# Reading a minibinder's interface with YjaB

An aspartate sits in an acidic loop of the putative N-acetyltransferase YjaB from Alphaproteobacteria, where both helices and a strand of a 66-residue minibinder converge on it. All structures and binding effects here are computed estimates that no experiment has tested.

Target sequence: MMIRRATADDAPACARIVDDWFAATEWMPKGPGRARLERIMRDGFPVRDAWVADDAGTTLGYLSMKAEGDHIFGLYAATPGAGIGKRLLTHVKQGRDRLTLNSHMPNTAAHRFYEREGFRIIDRDVPGDDGVPELVMEWRR

Starting binder: SRPPPKSYDELAKRYAELLARHGIDVSEDDVLRRRLGHLDAVGGYVYRFVYDPAANEVSFTRRPAQ

That aspartate is the target's Asp129. The site also includes a loop around Lys30 and a helix bearing Arg36 and Ile40. Each mutant makes a substitution in the template, meaning the best binder so far.

## 1. H38G

True or false: H38G changes predicted binding very little? False; it improves, and this mutant becomes the template.

The binder's loop residue His38 rests against target Ile40, Met41, Phe45 and Tyr62. Glycine gives up that packing, while binder Asp40 gains a salt bridge to target Lys66. Removing the ring may let the loop settle more comfortably.

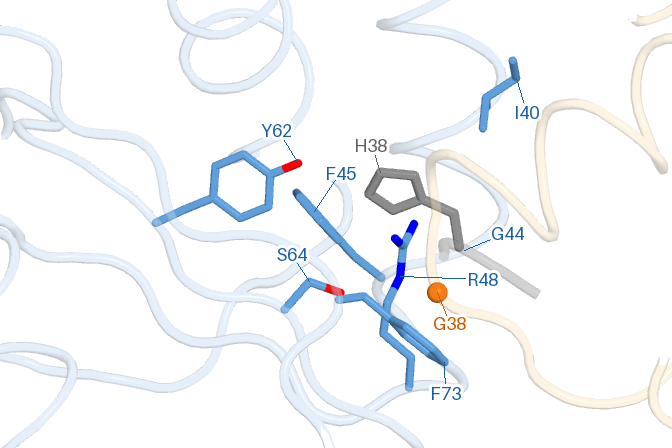
H38G, with the old side chain gray, the new residue orange, and target residues including Ile40, Phe45 and Tyr62 blue. Here and below, any dashes link polar atoms that lie close in one sampled model; only those that persist from model to model count as bonds in the text.

## 2. G37W

Is G37W good or bad for binding? Neither, by prediction, so Gly37 stays.

Tryptophan keeps the backbone hydrogen bond to target Arg48 and adds packing against Ile40, Met41, Phe45 and Arg48. Covering more of this largely nonpolar patch brings no evident benefit.

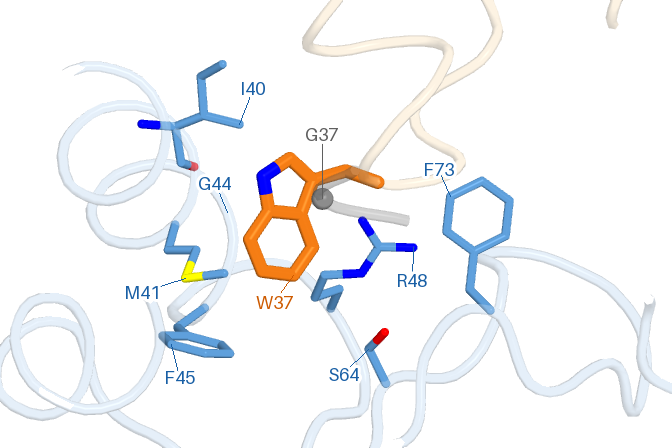
G37W beside target Ile40, Met41, Phe45 and Arg48.

## 3. R35M

Can you tell whether R35M is better, worse or the same as the template? Better in the model, and it is carried forward.

Arg35, in the binder's second helix, forms salt bridges with target Asp129 and Asp130. Methionine keeps only the packing against Asp129, and among other shifts binder Leu36 reaches target Phe22. Perhaps stripping water from the arginine costs more than its salt bridges repay.

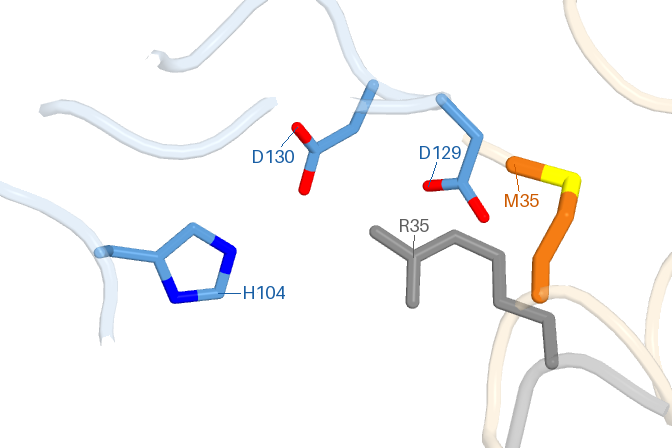
R35M with target His104, Asp129 and Asp130.

## 4. D29E

What binding outcome should we expect from D29E? Likely comparable to the template, which stays.

Glutamate preserves the salt bridges from the second helix to target Arg36 and Arg39, although neighboring binder Glu28 loses its own to Arg36. The longer reach seems to offer nothing.

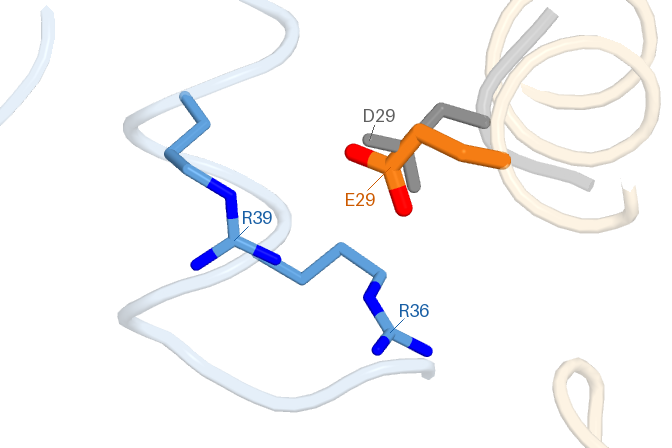
D29E beside target Arg36 and Arg39.

## 5. L11W

Is L11W harmful or helpful to the complex? Harmful, the model says, so Leu11 remains.

In the first helix, leucine touches target Asp130. Tryptophan also reaches Pro29 and Gly131 and hydrogen-bonds to the Asp130 backbone, but binder Arg48 and Val50 lose hold of target Pro127. The bulky ring may gain its contacts at the expense of the binder's first strand.

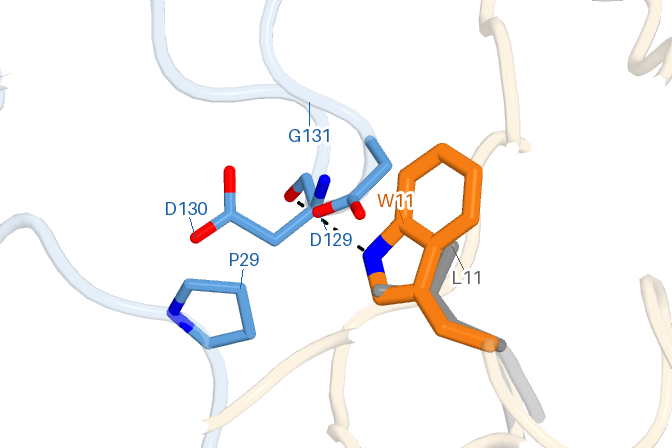
L11W among target Pro29, Asp130 and Gly131.

## 6. K6R

Is it true that K6R hardly alters predicted binding? It is, and the template stands.

Lysine and arginine make the same main-chain hydrogen bond to target Lys30, an interaction that does not use the side chain.

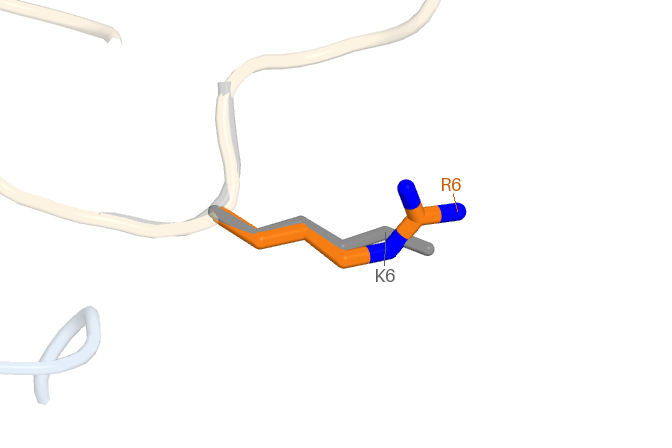
K6R, with no target residue close enough to draw.

## 7. D30E

Good or bad for binding: D30E? The prediction is neither, and Asp30 stays.

Neither acid makes lasting contact with the target from this spot on the second helix, so there is little to gain or lose.

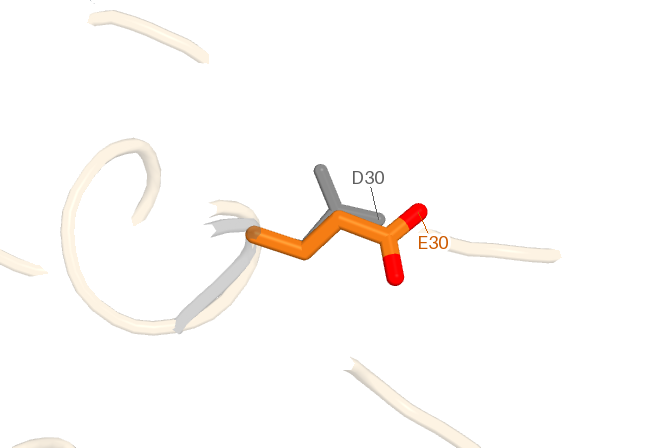
D30E, with no target residue within drawing range.

## 8. D29A

Does D29A bind better than the template, worse or the same? About the same, as computed, and it is not adopted.

Alanine abandons the salt bridges to target Arg36 and Arg39. With aspartate, glutamate and alanine all faring alike, these charge pairs appear to contribute little, perhaps because water competes for them.

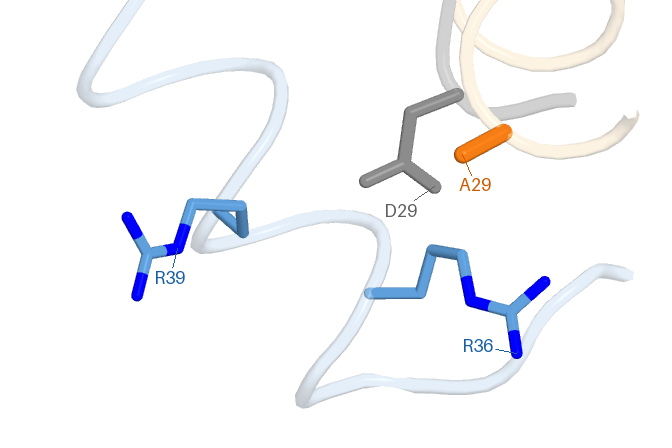
D29A with target Arg36 and Arg39.

## 9. G38T

What would you forecast for G38T? Binding likely matches the template, which keeps glycine.

Gly38 just grazes target Arg48, while threonine brushes Ile40, Met41 and nearby target residues. A modest side chain seems to fit without finding a firm grip.

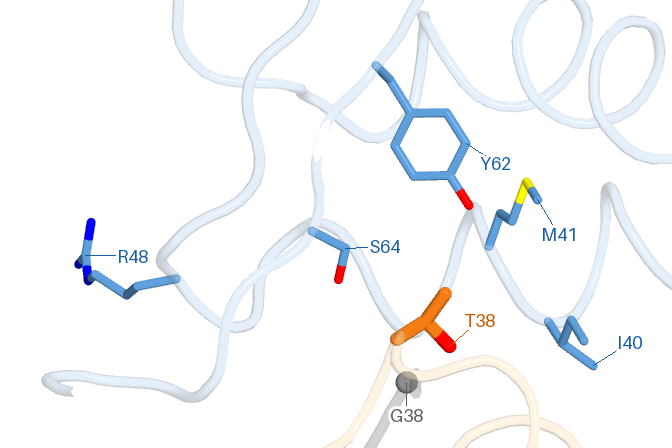
G38T near target Ile40, Met41, Tyr62 and Ser64.

## 10. S7F

Does S7F help or harm the complex? It does severe harm in the model and is discarded.

Binder Ser7 lies against target Lys30, just before the first helix. Phenylalanine meets Pro29 and Asp130 instead, and binder Lys6 and Tyr8 lose their main-chain hydrogen bonds to Lys30. The ring probably pulls this segment out of alignment.

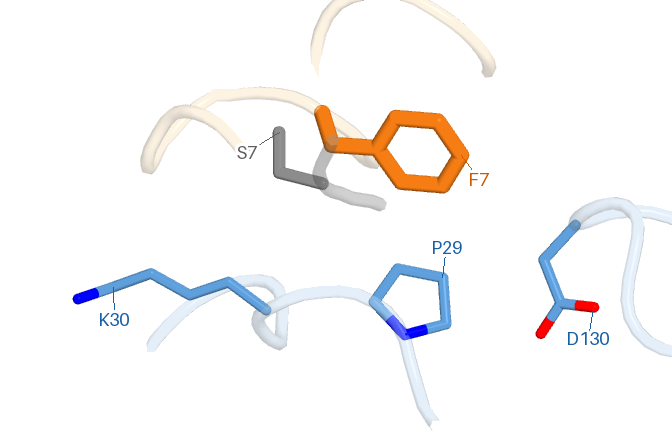
S7F beside target Pro29, Lys30 and Asp130.

## 11. S7E

True or false: S7E leaves predicted binding nearly unchanged? False; it deteriorates, and Ser7 stays.

Glutamate still touches target Lys30 but forms no salt bridge with it, and binder Arg33 loses its bridge to target Asp43. Serine often caps the start of a helix, a shaping role that could explain why both replacements suffer.

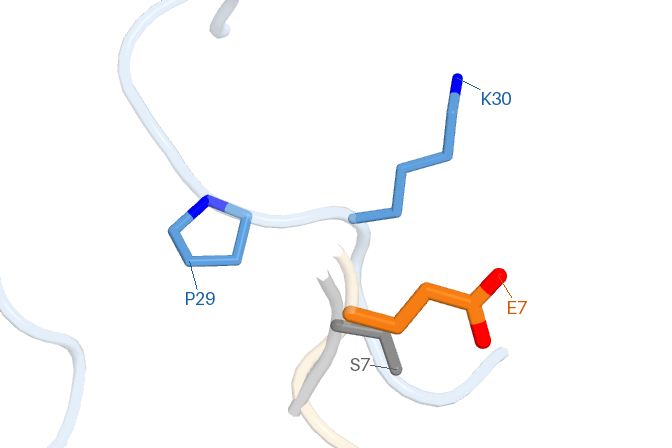
S7E next to target Pro29 and Lys30.

## 12. Y8I

Is Y8I good or bad for binding? Neither in the calculation, so the template keeps Tyr8.

Isoleucine loses the hydrogen bond to target Asp130 and the packing against Met28, Gly31 and Asp130. It retains contact with Phe22, Pro29 and Pro32, plus the backbone bond to Lys30, which may be all this position needs.

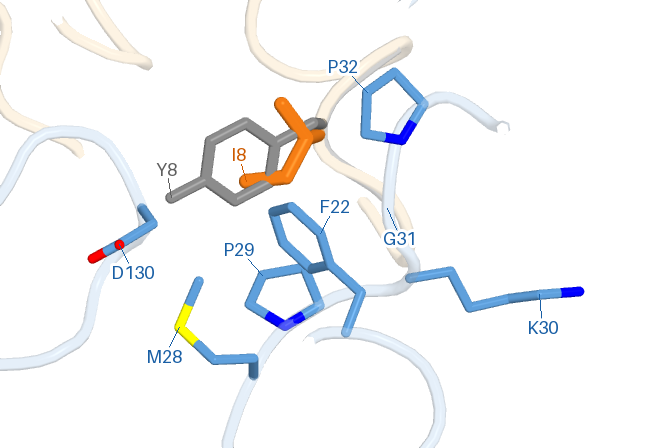
Y8I among target Phe22, Met28, Pro29, Pro32 and Asp130.

## 13. D9E

Is D9E better, worse or the same? Predicted binding is about the same, and Asp9 remains.

Either acid lies against target Pro32 and pairs with Arg36, so the added methylene leaves the chemistry intact.

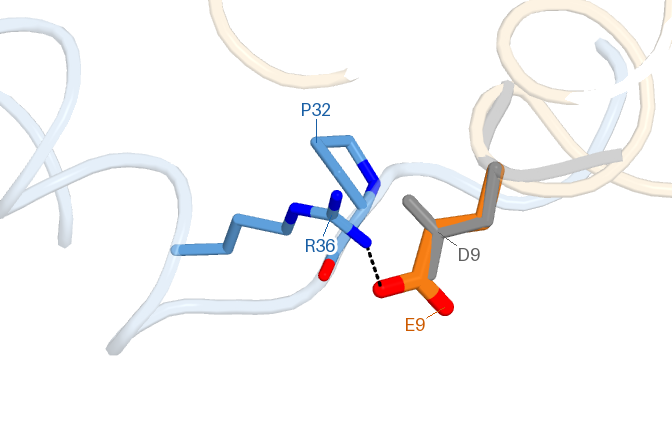
D9E with target Pro32 and Arg36.

## 14. F49Y

How should F49Y compare with the template? Binding is likely similar, and the substitution is left behind.

Both rings merely skim target Gly128 and Asp129 from the binder's first strand. The new hydroxyl finds no hydrogen-bond partner on the target.

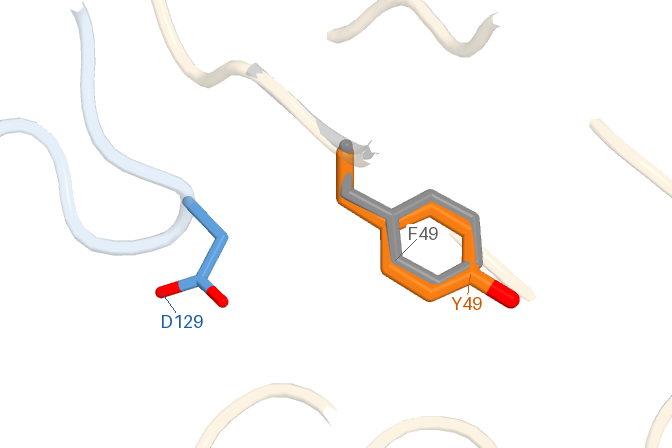
F49Y near target Asp129.

## 15. V50I

Is V50I harmful or helpful? Roughly neutral in the model, so Val50 stays.

Both branched, nonpolar side chains rest on target Pro127, and the extra carbon reaches nothing new.

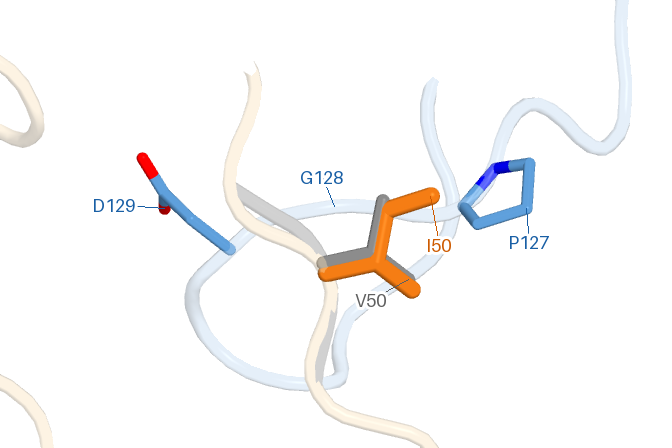
V50I alongside target Pro127, Gly128 and Asp129.

## 16. G38S

True or false: G38S makes little difference to predicted binding? True, and the template is unchanged.

Serine turns a glancing contact with target Arg48 into a backbone hydrogen bond. Since glycine, threonine and serine perform alike, small size may matter more here than any particular bond.

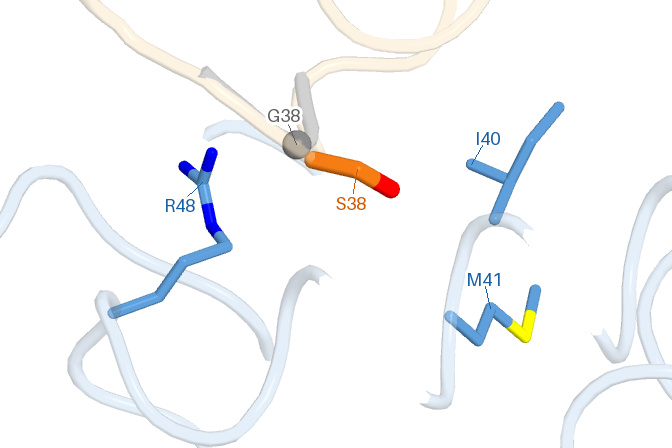
G38S with target Ile40, Met41 and Arg48.

## 17. Y15R

Good or bad for binding: Y15R? Very bad, by prediction, so Tyr15 is retained.

Both side chains lean on target Asp129 and hydrogen-bond to its backbone, so the contacts do not explain the drop. Possibly the ring supports the binder's own packing, or arginine is costly to bury even beside an acid.

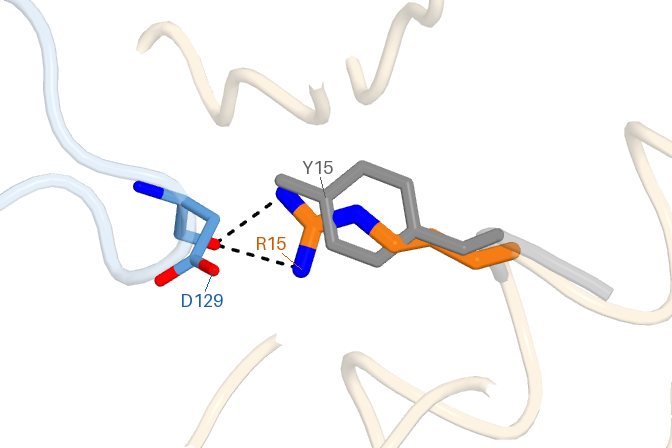
Y15R beside target Asp129.

## 18. Y51L

Would you call Y51L better, worse or the same? Modeled binding is worse, and Tyr51 stays.

Leucine preserves the main-chain hydrogen bond to target Gly128 and the packing against Asp130 and Gly131. The contacts leave the loss unexplained, though a flat ring may cover this glycine-rich loop more closely.

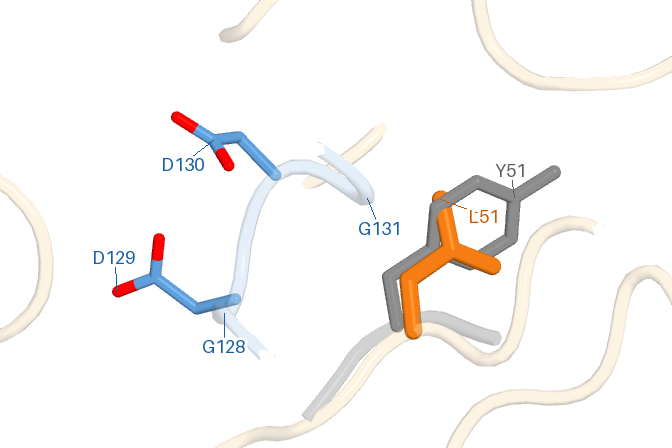
Y51L along target Gly128, Asp129, Asp130 and Gly131.

## 19. R34L

What outcome do you expect from R34L? Binding is likely improved, and this mutant becomes the template.

Binder Arg34 has no stable target partner, and leucine only brushes target Phe73. Binder Asp40, however, gains packing and a hydrogen bond to the backbone of target Ala67, while target Pro32 trades binder Tyr8 and Asp9 for Leu36. Removing a positive charge may ease the approach to the region around target Lys66.

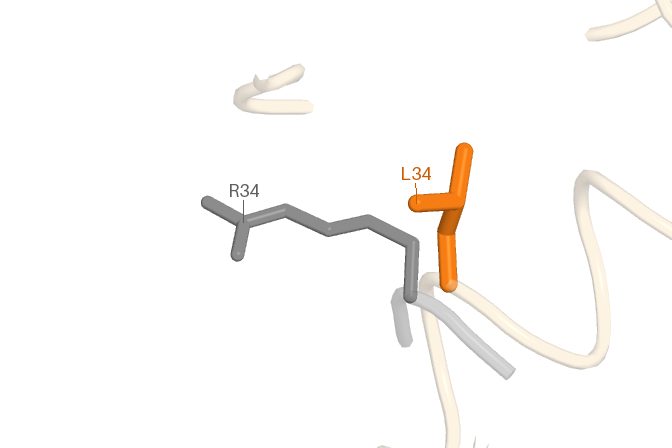
R34L, with no target residue near enough to show.

## What the target wants

The best design combines H38G/R35M/R34L and is predicted to bind far better than the starting binder, with a confidently modeled interface.

Final binder: SRPPPKSYDELAKRYAELLARHGIDVSEDDVLRLMLGGLDAVGGYVYRFVYDPAANEVSFTRRPAQ

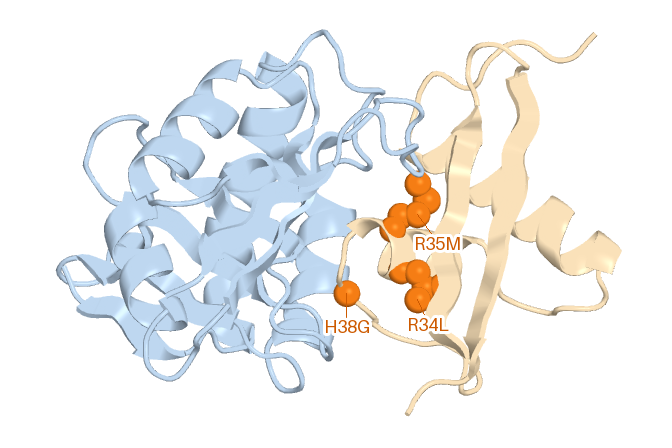
The final complex, with the target pale blue, the binder pale orange and the H38G/R35M/R34L positions as orange spheres.

At the target's Asp129 loop, the predictions favor tyrosines at binder positions 15 and 51, a moderately sized leucine at 11 and uncharged methionine at 35. At the Lys30 loop, they favor binder Ser7, flanked by backbone hydrogen bonds, with tyrosine or isoleucine supplying nonpolar surface at 8. They also prefer leucine to arginine at 34, and a small residue at 38. Binder Leu32, Arg33, Leu36 and Asp40 make further modeled contacts, although no mutant probes them.

The choices to avoid, by prediction, are arginine at 15, 34 or 35, phenylalanine or glutamate at 7, tryptophan at 11, histidine at 38 and leucine at 51. Overall, the modeled site seems to reward a comfortable fit and intact backbone hydrogen bonds more than added bulk or salt bridges.